Mutations in a nanobody designed against a viral GroES

The target was the co-chaperonin GroES from an uncultured virus. Its binding site combined hydrophobic side chains, exposed loop backbone and acidic residues.

Target sequence: MSQIKFQPLRDWVVFNIPNIEKTDSGIIVPDQAKPSMTSNIVEVLAAGPDCKMVKEGDTVLVHPESPALVINVHSKEYACVNEFQVVGIVE

Starting nanobody (VHH) sequence: QVQLQESGGGLVQAGGSLRLSCAASERSFSAYNMGWFRQAPGREREFLAQISSDGSTTYYAESVKDRTTISRDNAKNTVYLEMNNLNADDTGIYFCAARLLFGGPRPEAYTYWGQGTQVTVSS

Folding the sequences together gives this model.
């Protein structure tokens, strides 16, 4: 469970910065085995109160054309998008 | 917030080569996918090339793919554009841009943009 001390407003959805050095919840992948960084499937760390479907803990596919916003909270960087930029919840 | 600064522009002779650099001010540069665009006078901003954050995946506009290379050096927080066999149609302002998500090269997907550097090709 990844809980951040940050409550997004409206329909903001917050997730970790996608990054090549970690897959499968923090496993470091060797260079020759690194997956493509084109995957837009992320775990939701926090969701605003106006989100209708997306919740904290969901795994979601974010639309690749989304201009994700970077925020810095308690010296950690996160990414966020609005819920309408989420294509779906991955089960 | 990422600040991007292009360099390497200026006057270039037709048939010559262009080598641009784009330096990022943030240590999180390695998380960003990077792109290059240009804008000629009176035209819309045109996509040229995009590179994934780890450098493993590149995508080029069809019109320039045979003479263009995008690369990056994450240790130096820098992305590069090389273009050969320049002609007058290559004159314009060249921009680097950054995005967190990788996908189609629409300008709207890029969150941060440099100020641009002028490239002028003399005939």
């Amino acid at each position: 469970m990844s809980q951040i001390k940050f409550q997004p407003l409206r329909d903001w959805v917050v997730f970790n910065i996608p990054n090549i050095e970690k897959t499968d919840s923090g496993i470091i992948v060797p260079d020759q085995a690194k997956p493509s960084m084109t995957s837009n499937i992320v775990e939701v760390l926090a969701a605003g109160p106006d989100c209708k479907m997306v919740k904290e803990g969901d795994t979601v596919l974010v639309h690749p054309e989304s201009p994700a916003l970077v925020i810095n909270v308690h010296s950690k960087e996160y990414a966020c998008v609005n819920e309408f930029q989420v294509v779906g919840i991955v089960e | 917030q990422v600040q991007l600064q292009e360099s390497g522009g200026g006057l270039v002779q037709a048939g010559g080569s262009l080598r641009l650099s784009c330096a990022a001010s943030e240590r999180s540069f390695s998380a960003y996918n990077m792109g290059w665009f240009r804008q000629a006078p009176g035209r819309e901003r045109e996509f040229l090339a995009q590179i994934s954050s780890d450098g493993s995946t590149t995508y080029y506009a069809e019109s320039v793919k045979d003479r263009t290379t995008i690369s990056r050096d994450n240790a130096k927080n820098t992305v590069y554009l090389e273009m050969n066999n320049l002609n007058a149609d290559d004159t314009g302002i060249y921009f680097c841009a950054a995005r967190l998500l990788f996908g189609g090269p629409r300008p709207e997907a890029y969150t941060y943009w440099g100020q641009g550097t002028q490239v002028t090709v003399s005939s």

On the target, Ile17, Ala68 and Val70 formed a nonpolar patch, Asn40, Val62 and Pro64 lined a neighboring surface, and Glu65 and Glu77 supplied negative charge. The nanobody approached mainly through CDR3. Numbering is sequential along each chain, and all mutations were in the binder. All structures and outcomes were computed predictions, and none was checked experimentally.

(1) The mutation p.Arg99Ile replaced a CDR3 arginine that hydrogen-bonded to the backbone of target Pro64. Its predicted effect on binding was negative relative to the starting design. The mutant found no well-defined pose, perhaps because an isoleucine side chain cannot supply that hydrogen bond.

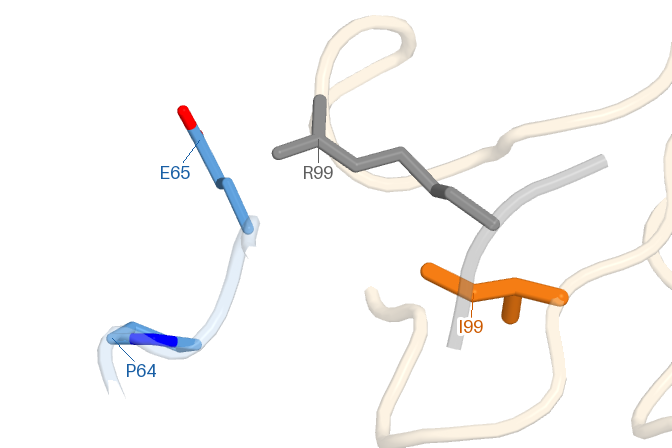
The p.Arg99Ile mutation near target Pro64 and Glu65, with the old side chain gray, the new one orange and target residues blue. The close-ups each come from a single predicted structure, whose polar contacts are dashed; the discussion ignores those that don't recur across predictions.

(2) In p.Gly104Lys, lysine replaced a CDR3 glycine whose backbone hydrogen-bonded to target Glu65. The modelled association was on par with the running best, which was retained. Lys104 made no lasting contact, and binder Phe102 lost its packing against target Thr38. A nearby positive charge was apparently insufficient by itself.

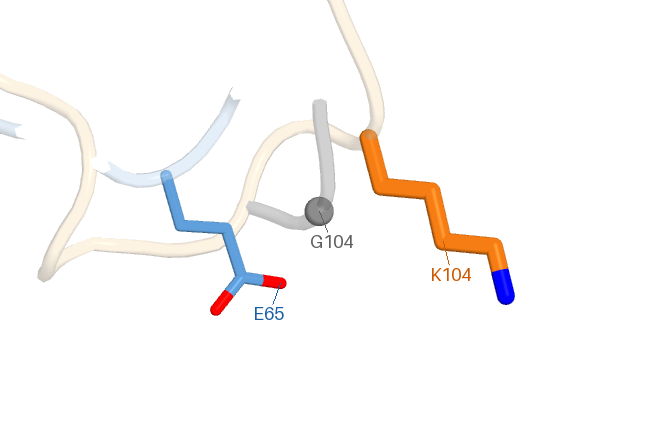
The p.Gly104Lys mutation beside target Glu65.

(3) The mutant p.Ser56Phe/p.Gly104Arg changed a CDR2 serine with no stable target contact and the same glycine bonded to target Glu65. Binding was predicted to be better, and it became the running best. Arg104 formed a salt bridge with Glu65, whereas Phe56 remained unengaged. The bridge was a plausible cause, although neither mutation was tested alone.

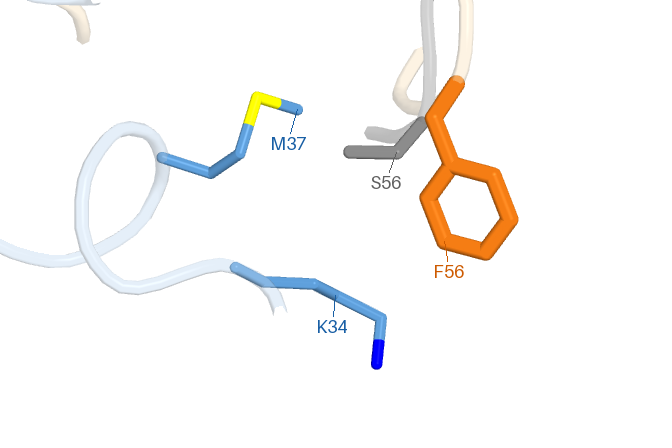
The p.Ser56Phe mutation with target Lys34 and Met37.

(4) The mutation p.Ser52Asp altered another CDR2 serine lacking a persistent contact. Its computed effect on binding was neutral, and it was not kept. Asp52 hydrogen-bonded to and rested against target Ser36, but the cost of stripping water from a carboxylate may have cancelled the gain.

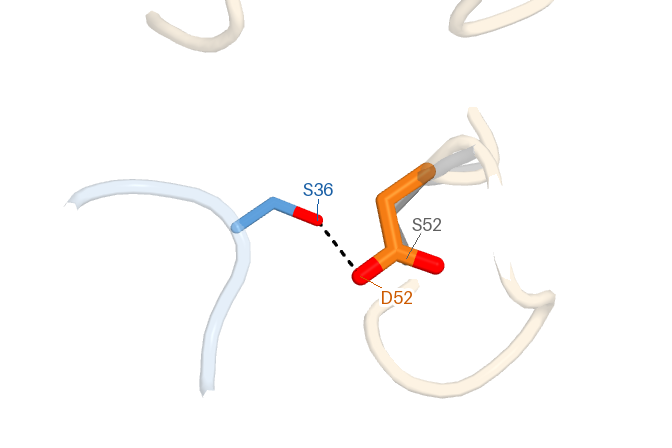
The p.Ser52Asp mutation near target Ser36, with the old binder superimposed on the new pose.

(5) In p.Phe102Trp, a larger ring replaced a CDR3 phenylalanine whose backbone hydrogen-bonded to target Asn40. The predicted association was favored over the running best, and the mutation was carried forward. Trp102 kept that bond and lay against target Thr38. The broader indole probably covered this loop better, outweighing the contacts that binder Leu100 and Thr111 lost with target Ala68.

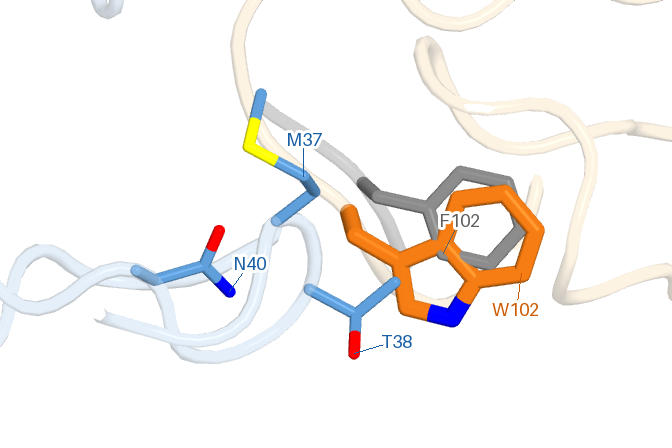
The p.Phe102Trp mutation with target Met37, Thr38 and Asn40.

(6) The mutant p.Gly103Leu/p.Tyr112Arg changed CDR3 residues that only grazed target Pro64 and Val70, respectively. Binding was expected to be far poorer, and both mutations were discarded. No reliable pose emerged. The loop may have needed the small size and flexibility of glycine, or arginine may have suited the nonpolar valine poorly; the two effects could not be separated.

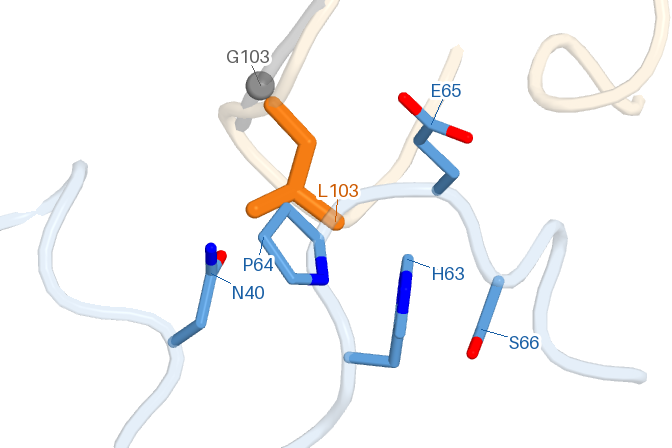
The p.Gly103Leu mutation laid onto the earlier design's pose, near target Asn40, Pro64 and Glu65.

(7) In p.Tyr32Phe/p.Leu100Ile, the outgoing CDR1 tyrosine lightly touched target Ile17 and Val70, and the CDR3 leucine brushed these along with Ala68 and Ala79. The predicted effect on binding was positive, and both mutations were kept. Phe32 packed against Val70, and Ile100 against Ile17, Ala68 and Val70. Binder Ala31 also reached Ile17, while binder Ser28 and Thr111 regained hydrogen bonds to target Glu77 and the Ala68 backbone. Removing a hydroxyl and moving a branch point together seemed to improve the fit to the nonpolar patch.

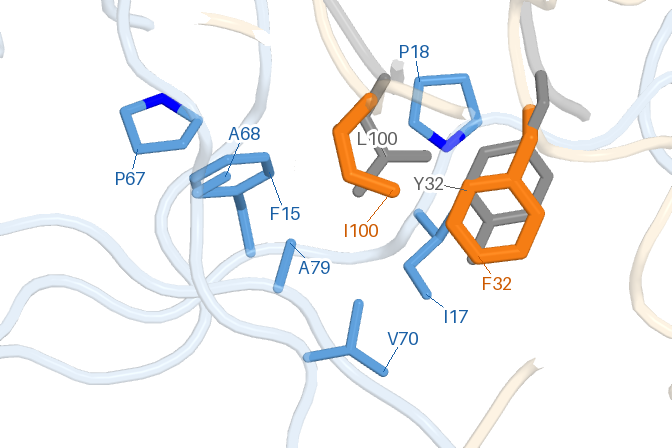
The p.Tyr32Phe/p.Leu100Ile mutations with target Ile17, Ala68, Val70 and Ala79.

(8) The mutant p.Ser28Tyr/p.Ile100Glu replaced the CDR1 serine bonded to target Glu77 and the isoleucine on the nonpolar patch. Its modelled association was strongly disfavored relative to the running best, and it had no clear placement on the target. Burying a charge among hydrophobic side chains was a likely penalty, though the bulky tyrosine could also have contributed.

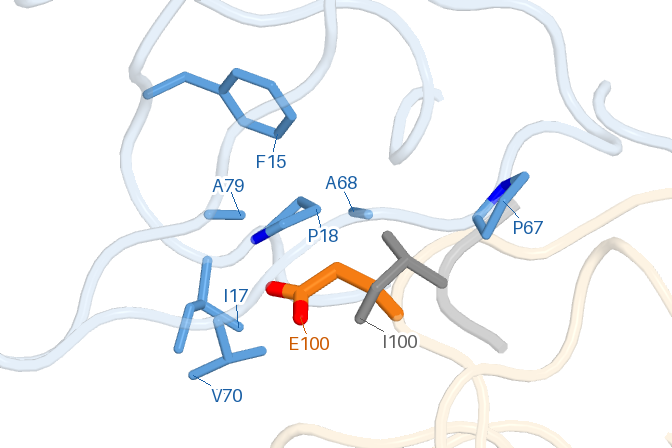
The p.Ile100Glu mutation with target Ile17, Ala68 and Val70.

(9) The reversion p.Trp102Phe removed the tryptophan that lay on target Thr38 and bonded through its backbone to Asn40. Binding was predicted to be poorer, so tryptophan stayed. Phe102 preserved both contacts, but binder Asp54 parted from target Ile20. The local contacts did not explain the result, although it agreed with mutant 5 in favoring the larger ring.

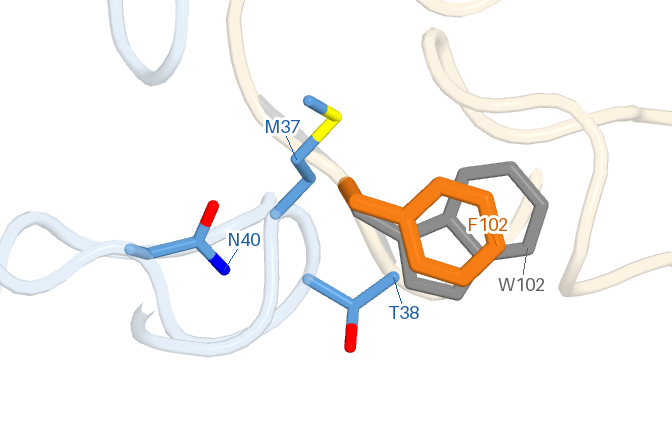
The p.Trp102Phe mutation with target Met37, Thr38 and Asn40.

(10) The mutation p.Thr57Ile changed a CDR2 threonine resting against target Thr38. Its computed effect on binding was negative. Ile57 contacted both Ser36 and Thr38, binder Ala31 moved from target Ile17 to Ile20, and binder Ile100 reached target Pro18. However, binder Asp54 lost target Ile20 and Met37, suggesting that the added local packing came at the expense of neighboring contacts.

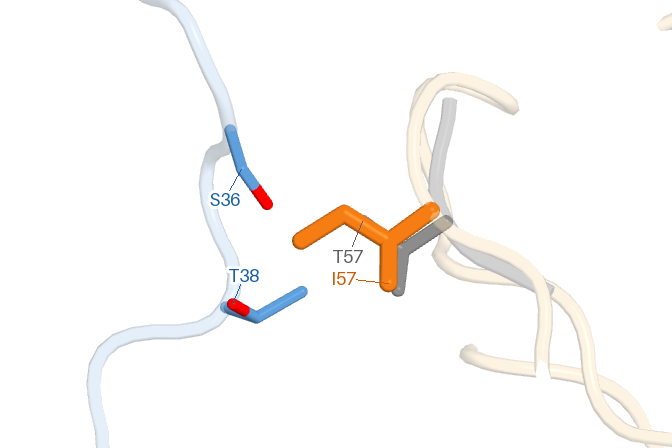
The p.Thr57Ile mutation beside target Ser36 and Thr38.

(11) In p.Ser28Arg/p.Ala31Leu, larger residues replaced the CDR1 serine bonded to target Glu77 and the alanine touching target Ile17. The predicted association was strongly disfavored relative to the running best. Arg28 only skimmed Glu77 despite its opposite charge, while Leu31 contacted Ile17 and Asn19. The lost hydrogen bond, the added bulk or both may have been responsible.

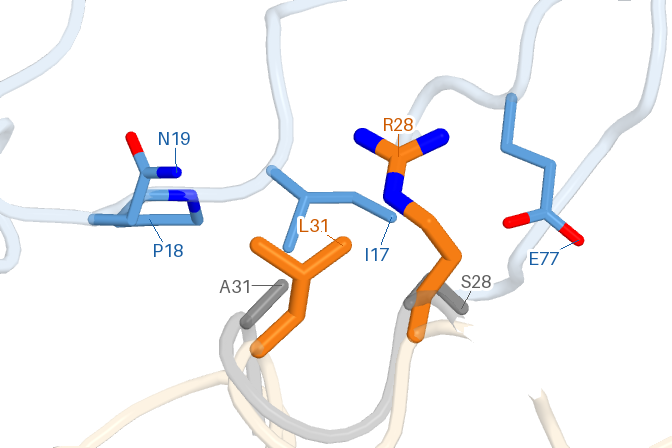
The p.Ser28Arg/p.Ala31Leu mutations with target Ile17, Asn19 and Glu77.

(12) The mutation p.Glu108Arg reversed the charge of a CDR3 residue in marginal contact with target Glu65 and Pro67. Binding was expected to be poorer. Arg108 formed a salt bridge with Glu65, but binder Thr111 lost its hydrogen bond to the Pro67 backbone. With binder Arg104 and Arg106 already near Glu65, another arginine may have crowded the site with positive charge.

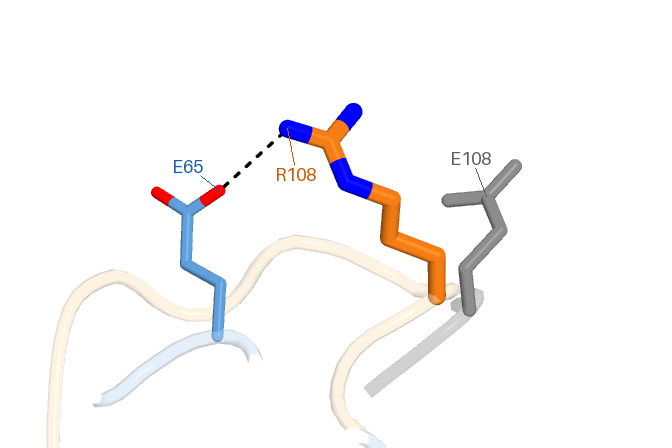
The p.Glu108Arg mutation beside target Glu65.

(13) In p.Trp102Asp, a small acidic residue replaced the tryptophan contacting target Thr38 and Asn40. The predicted effect on binding was strongly negative. The backbone bond to Asn40 survived, but the binder shifted, losing its packing against Thr38 from positions 57 and 102, and against target Ile20 and Met37 from Asp54. New CDR3 contacts with target Pro18, Ala68 and Val70 did not compensate, suggesting that the aromatic ring had helped hold the orientation.

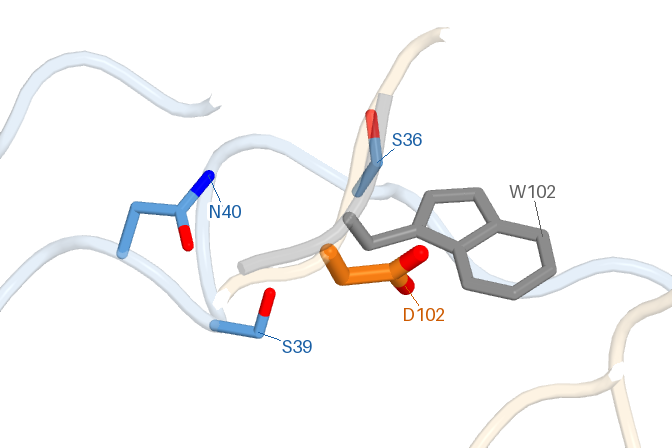
The p.Trp102Asp mutation near target Ser36, Ser39 and Asn40, with the old binder superimposed on the new pose.

(14) The reversion p.Ile100Leu changed the isoleucine seated on target Ile17, Ala68 and Val70. The modelled association was disfavored relative to the running best. Leu100 and binder Ala31 both lost Ile17, and binder Ser28 lost its bond to target Glu77. Because Phe32 remained, this isolated a benefit of isoleucine, whose branching close to the backbone probably fitted the patch better.

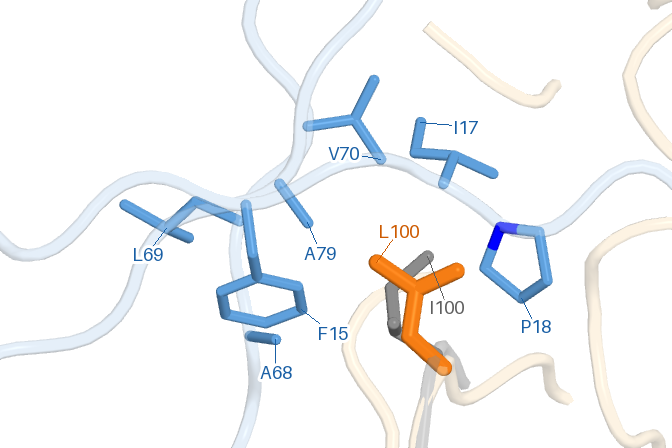
The p.Ile100Leu mutation with target Ile17, Ala68 and Val70.

(15) The mutation p.Leu101Met replaced a CDR3 leucine nestled among target Asn40, Val62, Pro64 and Ser66. Binding was predicted to be better, and the mutant became the running best. Met101 kept these contacts and added target Phe15, probably because its longer, unbranched side chain could extend farther into the pocket.

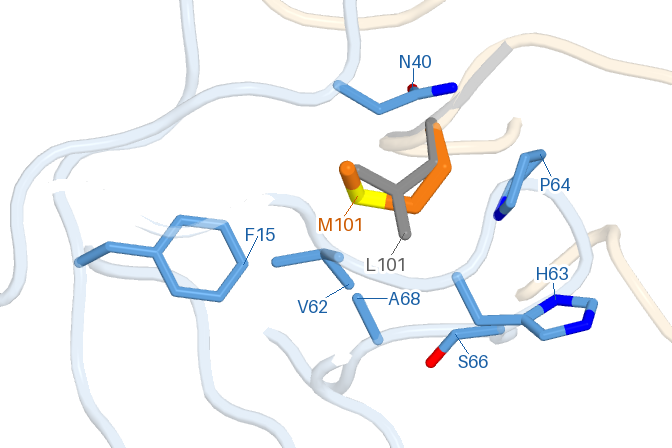
The p.Leu101Met mutation with target Phe15, Asn40, Val62, Pro64 and Ser66.

(16) In p.Met101Ile, isoleucine replaced the methionine contacting target Phe15, Asn40, Val62, Pro64 and Ser66. The computed effect on binding was strongly negative. Ile101 retained only Val62 and Pro64, and the pose shifted, separating binder Asp54 from target Met37 and binder Thr57 and Trp102 from target Thr38. The short, branched shape that suited position 100 appeared to lack the reach needed here.

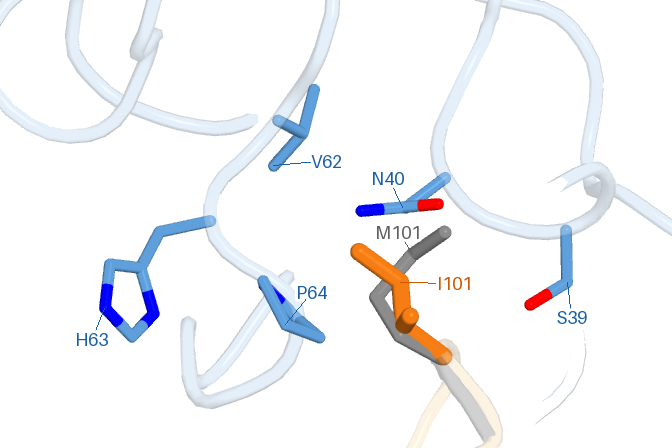
The p.Met101Ile mutation near target Asn40, Val62 and Pro64, with the old binder superimposed on the new pose.

(17) The mutant p.Ala31Asn/p.Met101Phe changed the alanine on target Ile17 and the same pocket methionine. Its predicted association was strongly disfavored relative to the running best. Asn31 still touched Ile17, and Phe101 kept the pocket contacts except Ser66, but the binder again moved and lost its packing on target Met37 and Thr38. A rigid ring may have fitted the pocket poorly, although a cost from polar Asn31 could not be excluded.

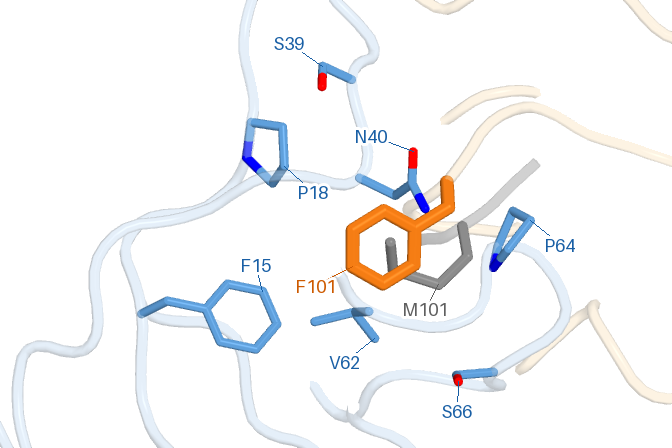
The p.Met101Phe mutation with target Phe15, Asn40, Val62, Pro64 and Ser66.

The best design overall was mutant 15, carrying p.Tyr32Phe/p.Ser56Phe/p.Leu100Ile/p.Leu101Met/p.Phe102Trp/p.Gly104Arg. It had a well-defined modelled interface and was predicted to bind far better than the starting design.

Final sequence: QVQLQESGGGLVQAGGSLRLSCAASERSFSAFNMGWFRQAPGREREFLAQISSDGFTTYYAESVKDRTTISRDNAKNTVYLEMNNLNADDTGIYFCAARIMWGRPRPEAYTYWGQGTQVTVSS

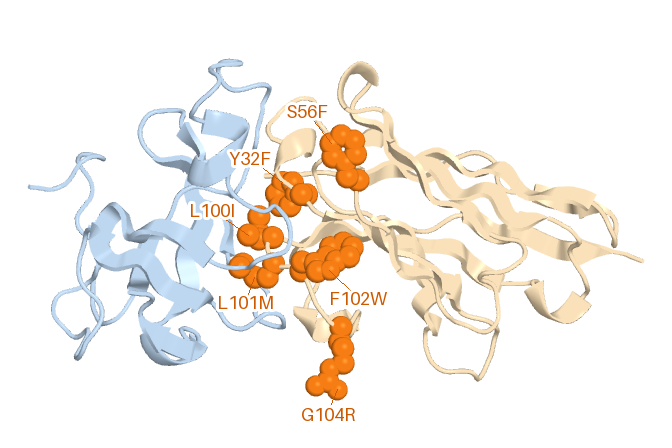
The final complex, with the target pale blue, the binder pale orange and side chains differing from the start as orange spheres.

The predictions favored an interface built on a hydrophobic run in CDR3: isoleucine at 100 for the patch around target Ala68 and Val70, flexible methionine at 101 to reach target Phe15, and a large aromatic ring at 102 against target Thr38. Around this core, binder Arg104 and Arg106 paired with target Glu65, Arg99 and Thr111 hydrogen-bonded to the target backbone, and Phe32 and Tyr112 covered target Val70. At the edges, the favored design kept compact residues, with binder Ser28, Ala31, Asp54 and Thr57 meeting target Glu77, Ile17, Met37 and Thr38, respectively.

The predictions disfavored isoleucine at binder positions 57, 99 and 101, a smaller or acidic residue at 102, and a further arginine at 108. Paired mutations also cautioned, less conclusively, against bulk at 28, 31 and 103, charge at 100 and 112, and a ring at 101. Overall, they favored side chains that filled out the core packing while leaving the neighboring loops seated on the target.